# Side chains at a minibinder interface with sigma-24

The target is RNA polymerase subunit sigma-24 from Actinomycetes.

Target sequence: MSEAEFTDFVTHRSPALLRTAYLLCAGDHAAAEDLLQEVLERVYPRWRRIRRQPEPYVRAALTNAATNRWRRRGRRPAESPLEWEGAPPQVAGPEQRVLDRDQVVQALGTLPPRMRAVLVLRYFDDLSEADTAAALRCGVGTVKSQASRGLARLRELMTTNDTTASRST

Starting minibinder: DAFAQLAEIMREWGYEGPPTLEEMIAFLKDQEFKSFDDLRKFFVRQLNPGAEDLDEEEFEAKLDEYNSPSTRELYEAYKAN

A model of the two together, with the target as the first chain:
Amino acid sequence: MSEAEFTDFVTHRSPALLRTAYLLCAGDHAAAEDLLQEVLERVYPRWRRIRRQPEPYVRAALTNAATNRWRRRGRRPAESPLEWEGAPPQVAGPEQRVLDRDQVVQALGTLPPRMRAVLVLRYFDDLSEADTAAALRCGVGTVKSQASRGLARLRELMTTNDTTASRST
Amino acid sequence: DAFAQLAEIMREWGYEGPPTLEEMIAFLKDQEFKSFDDLRKFFVRQLNPGAEDLDEEEFEAKLDEYNSPSTRELYEAYKAN
């Protein structure tokens, strides 16, 4: 793959890849931009060696870099939004607790980094279970179990009715 | 220690507290290793943030760091179950 192909890839794919980085960084836009820049700087010297579609390779690098940053911060426990966990279930209550972008992004920030990556790749980037497993260098069984656990934790935090019915295959 | 390293990996997936041996084996079964070298490669990839950037020679050199007696002990426990 040539330098011109790298420039074209960055120009056309950076917005989608920045969105992936934004979700992995739990809505921290500055961290997301920094993450994507770090990854592209590492991909550039290896660009000519990429024999397949470059986007899956870059997405794998994004998830691994995000996990490494979590590691370097001393592996803090998953953040828990107290207003979500402390609130009692309401019987006739808030139909207004529909998922929105800010609530989903905050909820993703409470997940462990690899569980978060599974949800981001599977449901926001629409990768298959197999492609997600390849990106995270894990087995498909781990992707399946972590997606199920991650969606359950998001549902609990969001206190919405069943929004998982729209899961794509 | 390979067991401690696996526990660290599993924490990244949201396993809280020290995992039991049974939990470690179940996690490894999801990876479907065919050989001891597959386990070693798994450790390289999970514990080294630049592993996707390594060429074949660099990756092989990194594998030498994951050939301890505890790594083999972990693999033998995986095989036995």
């Amino acid at each position: 793959m040539s330098e011109a192909e790298f420039t074209d890839f960055v120009t056309h794919r950076s917005p989608a890849l920045l969105r992936t980085a934004y979700l992995l960084c739990a809505g921290d836009h500055a961290a997301a931009e920094d993450l994507l820049q770090e990854v592209l700087e590492r991909v550039y010297p290896r660009w000519r060696r990429i024999r397949r579609q470059p986007e899956p390779y870059v997405r794998a690098a994004l998830t691994n870099a995000a996990t490494n940053r979590w590691r370097r911060r001393g592996r803090r426990p998953a953040e828990s939004p107290l207003e979500w966990e402390g609130a009692p279930p309401q019987v006739a209550g808030p139909e207004q607790r529909v998922l929105d972008r800010d609530q989903v992004v905050q909820a993703l920030g409470t997940l462990p980094p690899r569980m978060r990556a599974v949800l981001v790749l599977r449901y926001f980037d629409d990768l298959s279970e197999a492609d997600t497993a390849a990106a995270l260098r894990c087995g498909v069984g781990t992707v399946k179990s972590q997606a199920s656990r991650g969606l359950a934790r998001l549902r609990e935090l969001m206190t919405t009715n069943d929004t998982t019915a729209s899961r794509s295959t | 220690d390979a067991f401690a390293q696996l526990a660290e990996i599993m924490r990244e997936w949201g396993y809280e507290g020290p995992p039991t041996l049974e939990e470690m084996i179940a996690f490894l079964k999801d990876q479907e290793f065919k050989s001891f070298d597959d386990l070693r490669k798994f450790f390289v990839r999970q514990l080294n943030p630049g592993a996707e950037d390594l060429d074949e020679e660099e990756f092989e050199a990194k594998l030498d760091e994951y050939n301890s007696p505890s790594t083999r002990e972990l693999y033998e426990a995986y095989k036995a179950n």

Every structure and outcome here is a computational prediction, and no binding has been measured.

## Helix 3, the loops and helix 2

The first candidate carries L47A, in the binder's third helix, and the modelled interface is essentially unchanged. Leu47 only grazes target Arg71, while alanine hydrogen-bonds to it through the backbone. In the following binder loop, Pro49 gains contact with target Asn64, but Glu52 and Leu54 lose backbone hydrogen bonds. The leucine side chain seems to contribute little, and the start remains the best design so far.

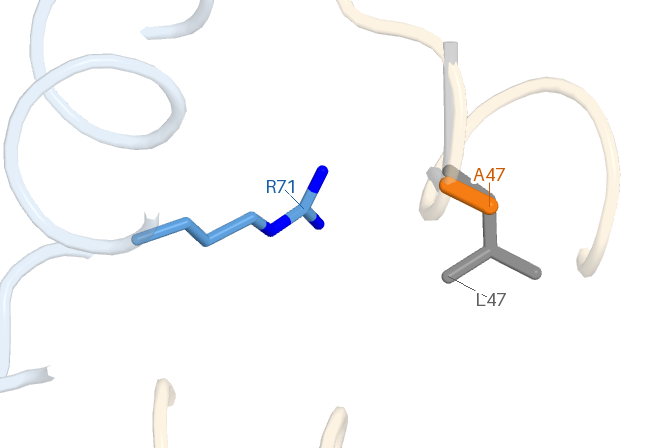
L47A beside target Arg71, with the old side chain in gray, the new one in orange and the target in blue. These views use one predicted model apiece and draw its polar contacts as dashes; only those that persist from model to model count as bonds in the text.

L47D/D53F is likewise expected to neither help nor hurt, and is not kept. Binder residue 47 still just brushes target Arg71. In the loop, Asp53 forms a salt bridge with target Arg42 and hydrogen bonds to Arg46 and Tyr57, whereas phenylalanine lies against target Val43, Arg46 and Ala61. The binder's Glu52 also lets go of Arg42 and Tyr57. New nonpolar packing may roughly repay the lost polar contacts.

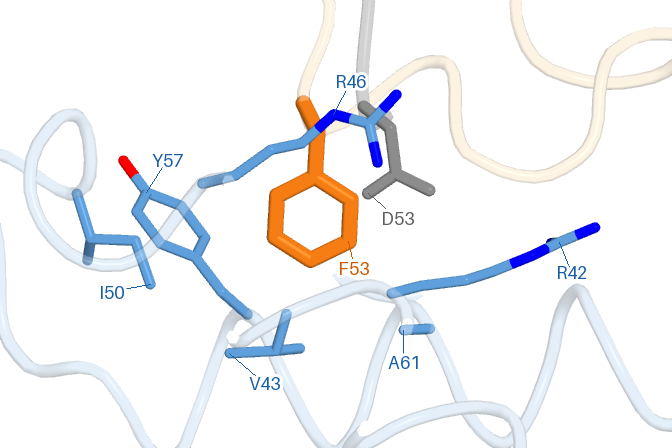
D53F among target Arg42, Val43, Arg46, Tyr57 and Ala61.

With G14V/E52V, both in binder loops, the modelled interface deteriorates sharply. Gly14 sits at the fringe of target Pro112, while Glu52 pairs with target Arg42, hydrogen-bonds to Asn64 and rests on Tyr57 and Ala61. The variant has no reliable placement, so its contacts are unknown. Valine cannot supply glutamate's polar interactions and may not tolerate glycine's backbone geometry, so either substitution could be responsible.

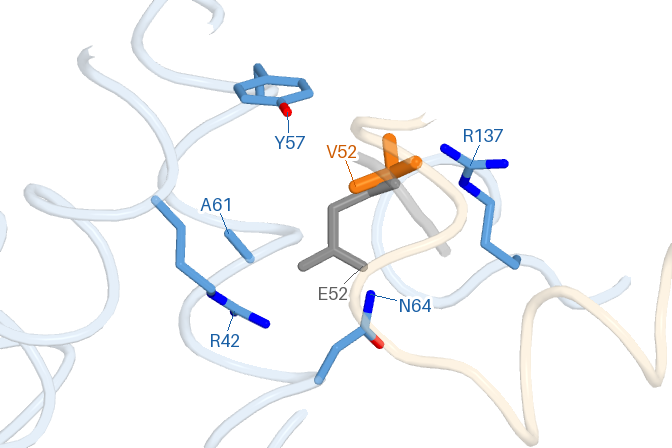
E52V laid onto the earlier design's pose, near target Arg42, Tyr57, Ala61 and Asn64.

F27D/D53S is also expected to hurt badly, leaving the binding geometry uncertain. Phe27, in binder helix 2, hardly reaches target Thr142, but replacing its ring with a charge could disturb the binder's own packing. Serine at 53 cannot keep the salt bridge to target Arg42. Phenylalanine gives that up without evident cost, which casts suspicion on Asp27, although serine also lacks the compensating bulk.

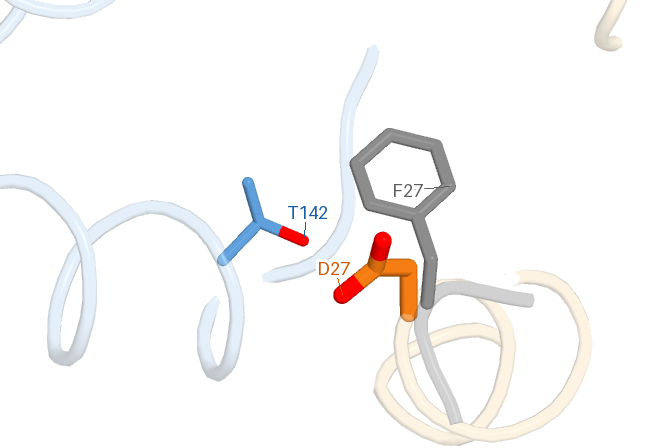
F27D superimposed on the earlier design's pose, beside target Thr142.

## Helix 1 and its surroundings

W13Q alone makes the modelled interface deteriorate severely. Trp13, in binder helix 1, nestles among target Arg114, Val118, Leu136, Cys138, Thr142 and Gln146. With glutamine, no dependable complex emerges. A flexible amide is probably a poor substitute for a broad ring on this partly hydrophobic patch.

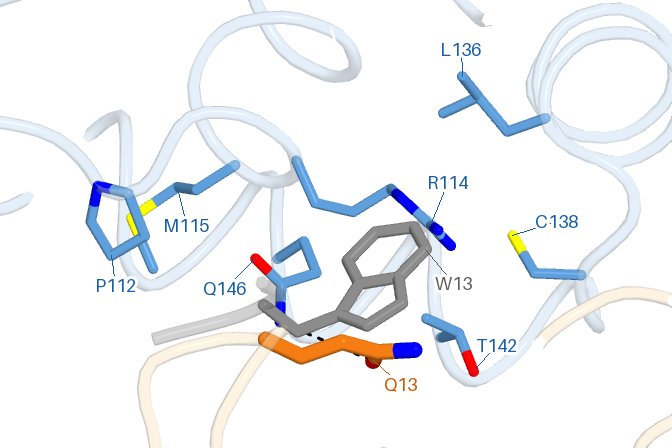
W13Q facing target Arg114, Leu136, Cys138, Thr142 and Gln146.

The next candidate, W13V/F42I, is expected to hurt greatly too. It removes the tryptophan along with a helix 3 phenylalanine that skims target Arg137 and Cys138, and the binder can no longer be placed with confidence. Valine is hydrophobic but probably too short to span the patch, though Ile42 may share the blame.

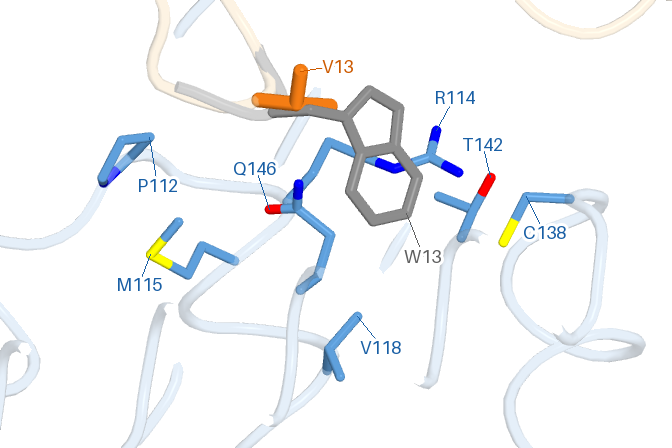
W13V with target Arg114, Val118, Cys138, Thr142 and Gln146.

G14P/L47K brings another steep deterioration of the modelled interface. Both original residues touch the target only lightly, and the variant's position is unresolved, so contacts do not explain the result. Proline could distort the turn after helix 1, or lysine could be repelled by target Arg71. Both candidates that replace Gly14 fare poorly, but neither isolates it.

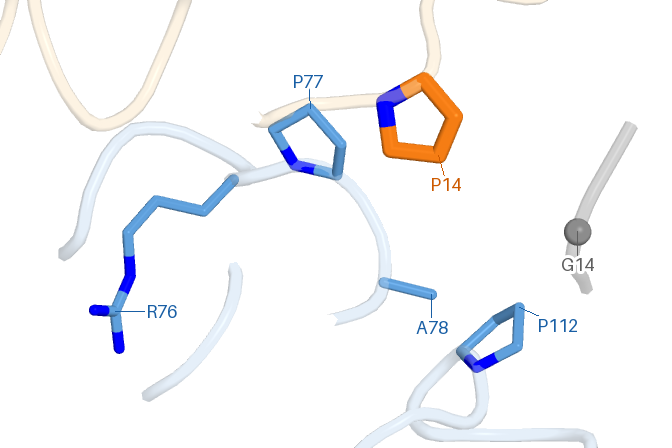
G14P placed on the earlier design's pose, near target Arg76, Pro77, Ala78 and Pro112.

E8D, in helix 1, leaves the modelled interface about level. Neither acid holds a steady contact with the target. Farther off, binder Asp53 gains a salt bridge to target Arg46, while binder Glu52 loses interactions with Tyr57, Ala61 and Asn64. The starting sequence is still the best design so far.

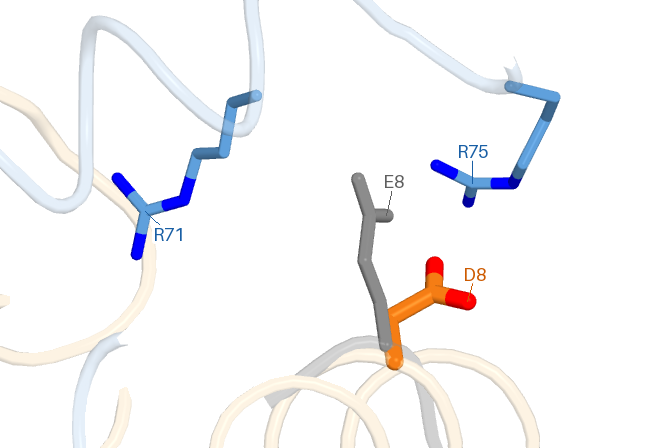
E8D near target Arg71 and Arg75.

With E12M/W13Y, the modelled interface improves greatly. Binder Glu12 forms salt bridges with target Arg71 and Arg114; methionine gives these up, lies along Thr67, Trp70 and Arg71, and preserves the backbone-to-backbone hydrogen bond with Arg114. Tyr13 loses tryptophan's reach to target Val118, Leu136 and Cys138, but still covers Arg114, Thr142 and Gln146, adding a backbone hydrogen bond to the last.

Target Arg71 now pairs with binder Glu8 and accepts the backbone of Leu47 as a partner in place of Gln46. The charge at 12 thus looks dispensable, and a smaller aromatic ring appears sufficient at 13, though the credit cannot be divided. Both substitutions are carried forward.

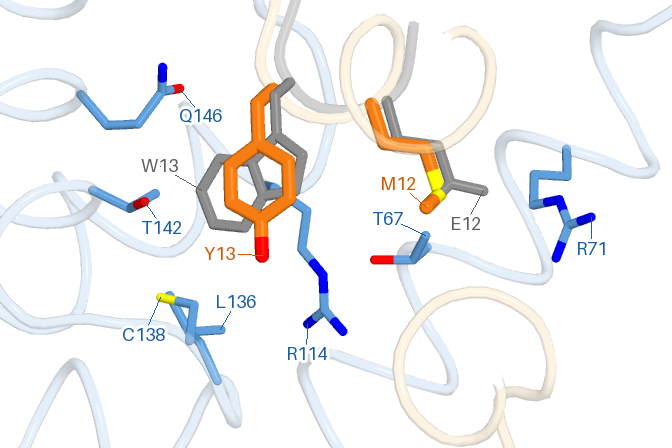
E12M/W13Y against target Thr67, Arg71, Arg114, Thr142 and Gln146.

## The helices around target Arg114 and Thr142

On that background, D30E is expected to help, and it joins the best design so far. Asp30, in binder helix 2, rests against target Gly141 and Thr142. Glutamate keeps this packing and adds hydrogen bonds to Thr142 and Ser145. Since the charge is the same, the likely advantage is reach, with an extra methylene bringing the carboxylate to the hydroxyls.

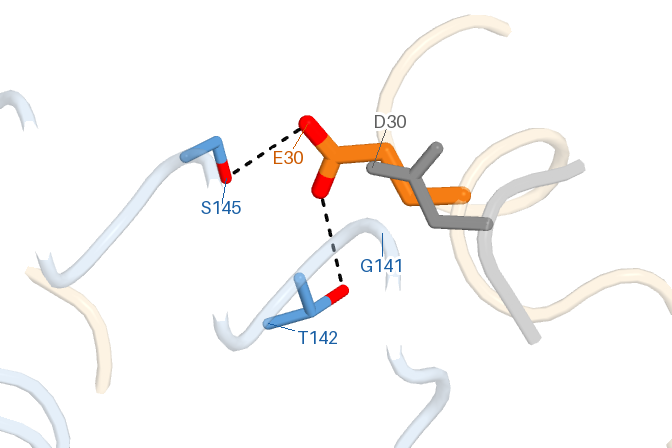
D30E alongside target Gly141, Thr142 and Ser145.

Q46D, in helix 3, causes the modelled interface to deteriorate drastically. Binder Gln46 hydrogen-bonds to target Arg114 and to the backbone of Leu136 and Arg137, whereas the aspartate variant has no trustworthy arrangement on the target. Aspartate is shorter and cannot donate hydrogen bonds to backbone carbonyls, which plausibly outweighs any attraction to the nearby arginines.

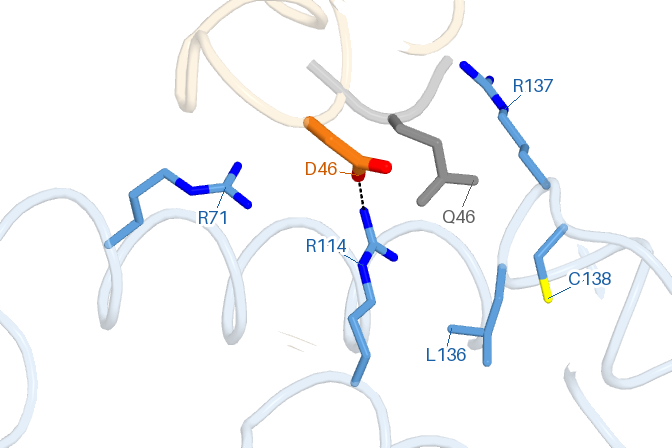
Q46D among target Arg71, Arg114, Leu136 and Arg137.

Y13L is expected to hurt substantially. It takes away the ring lying on target Arg114, Thr142 and Gln146, and the predicted complex becomes uncertain. Taken with the glutamine and valine candidates, this suggests that hydrophobicity is not enough at binder position 13 and that the site favors a flat aromatic face.

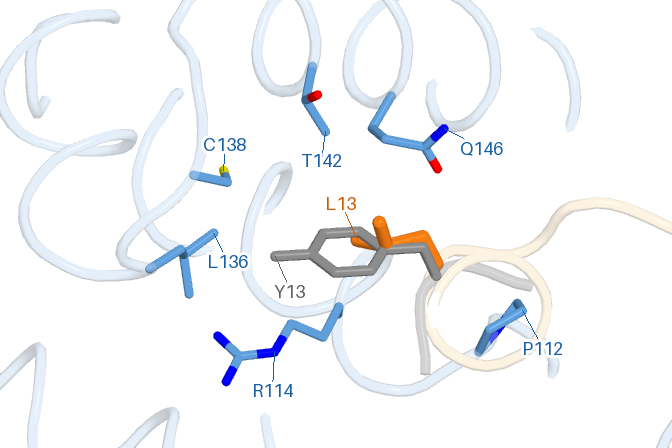
Y13L facing target Arg114, Leu136, Thr142 and Gln146.

When helix 2 receives F27Y/Q31Y, the modelled interface deteriorates heavily. Binder Gln31 hydrogen-bonds to target Thr142 and the backbone of Gly139, while Phe27 lies at the edge of Thr142. No new contacts can be read reliably. A rigid tyrosine may not fit where the amide does, although an added hydroxyl at 27 could also interfere.

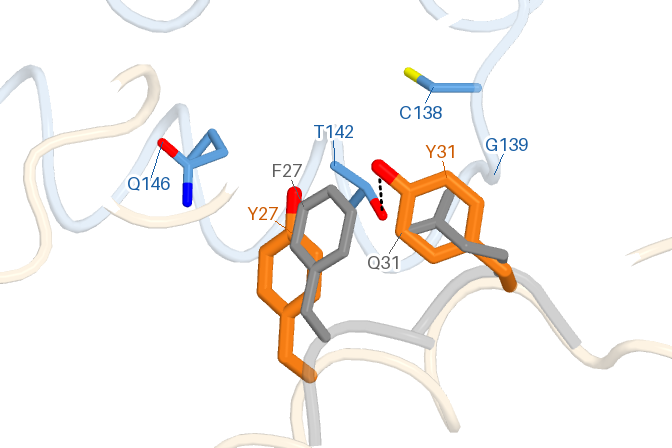
F27Y/Q31Y near target Cys138, Gly139, Thr142 and Gln146.

M12A/R45Y improves the modelled interface, and both substitutions are retained. Ala12 gives up methionine's packing on target Thr67 and Arg71 but sits against Arg114 and keeps the backbone hydrogen bond. In helix 3, binder Arg45 holds a positive charge close to target Arg137; tyrosine maintains the contact without that charge.

Elsewhere, binder Tyr13 gains a hydrogen bond to target Arg114, the backbone bond to Arg71 returns from binder Leu47 to Gln46, and binder Tyr15 leaves target Arg149. Relief of repulsion is a reasonable explanation, but the smaller residue at 12 may also let helix 1 settle differently.

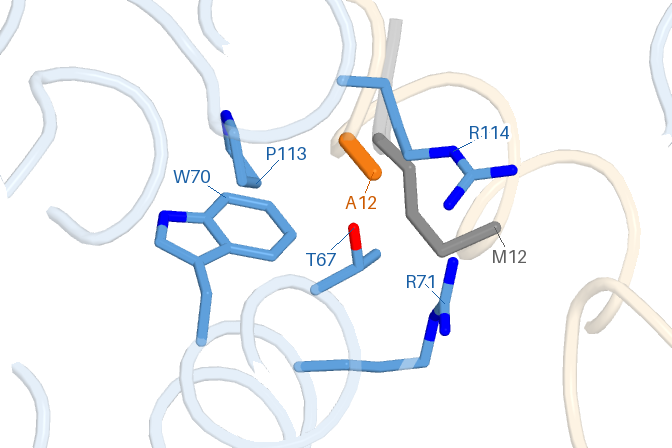
M12A with target Thr67, Trp70, Arg71 and Arg114.

## The loop after helix 3 and the flank of helix 1

D53Q makes no appreciable difference to the modelled interface and is not adopted. Glutamine loses the salt bridge to target Arg42, yet lies against Arg46 and Tyr57 and makes backbone hydrogen bonds with both. As with phenylalanine, other contacts seem able to stand in for the charge.

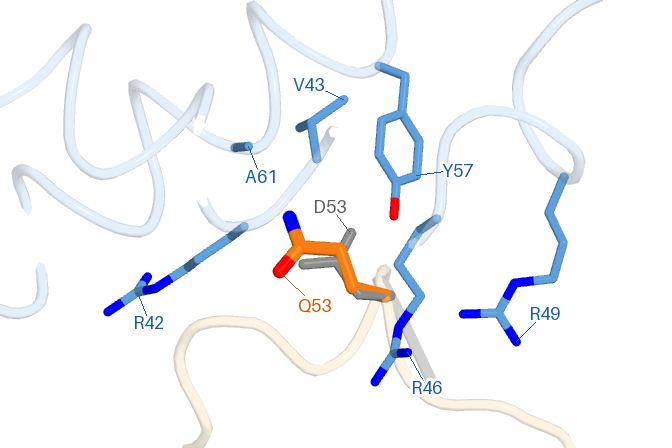
D53Q among target Arg42, Arg46, Tyr57 and Ala61.

For R11K, in helix 1, the expected effect is neutral, so Arg11 stays. Both side chains lean on target Trp70, presumably because either long, basic residue suits an indole ring. Binder Glu8 loses its packing on target Arg71, and binder Glu58 its salt bridge to target Arg46, at no apparent cost.

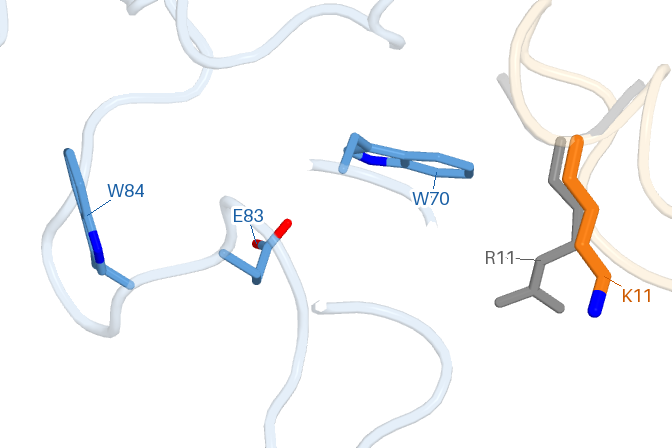
R11K near target Trp70, Glu83 and Trp84.

## The interface as a whole

The best design overall carries E12A/W13Y/D30E/R45Y relative to the start. Its modelled interface is greatly improved and is predicted with confidence.

Final sequence: DAFAQLAEIMRAYGYEGPPTLEEMIAFLKEQEFKSFDDLRKFFVYQLNPGAEDLDEEEFEAKLDEYNSPSTRELYEAYKAN

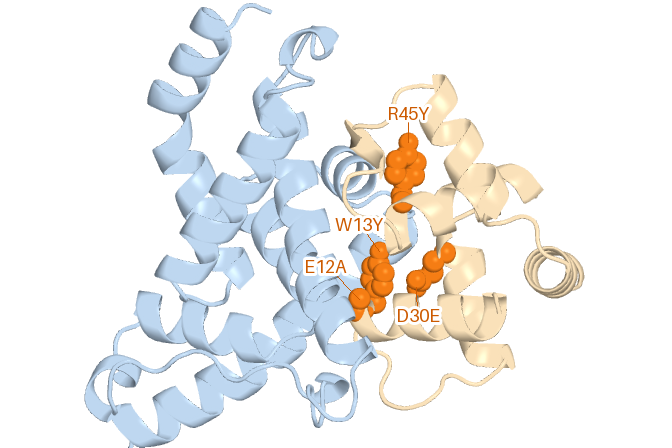
The whole final complex, with the target pale blue, the binder pale orange and the side chains of E12A/W13Y/D30E/R45Y as orange spheres.

The predictions favor a binder centered on target Arg114 and the stretch from Leu136 to Gln146. The clearest preferences, each supported by a single substitution, are an aromatic ring at binder position 13, glutamine at 46 to engage the target backbone, and glutamate at 30 to reach target Thr142 and Ser145. Paired substitutions more tentatively favor glutamine at 31, tyrosine at 45 against target Arg137, and an uncharged residue at 12, where alanine suffices to keep the backbone hydrogen bond.

There is some latitude elsewhere on the binder: position 8 accepts either acid in the starting background, 11 either arginine or lysine, 47 alanine or aspartate, and 53 glutamine or phenylalanine. The predictions argue against a nonaromatic residue at 13 or aspartate at 46. They also counsel caution in replacing Gly14, Phe27, Gln31, Phe42 or Glu52, each changed only within a pair that is expected to hurt badly.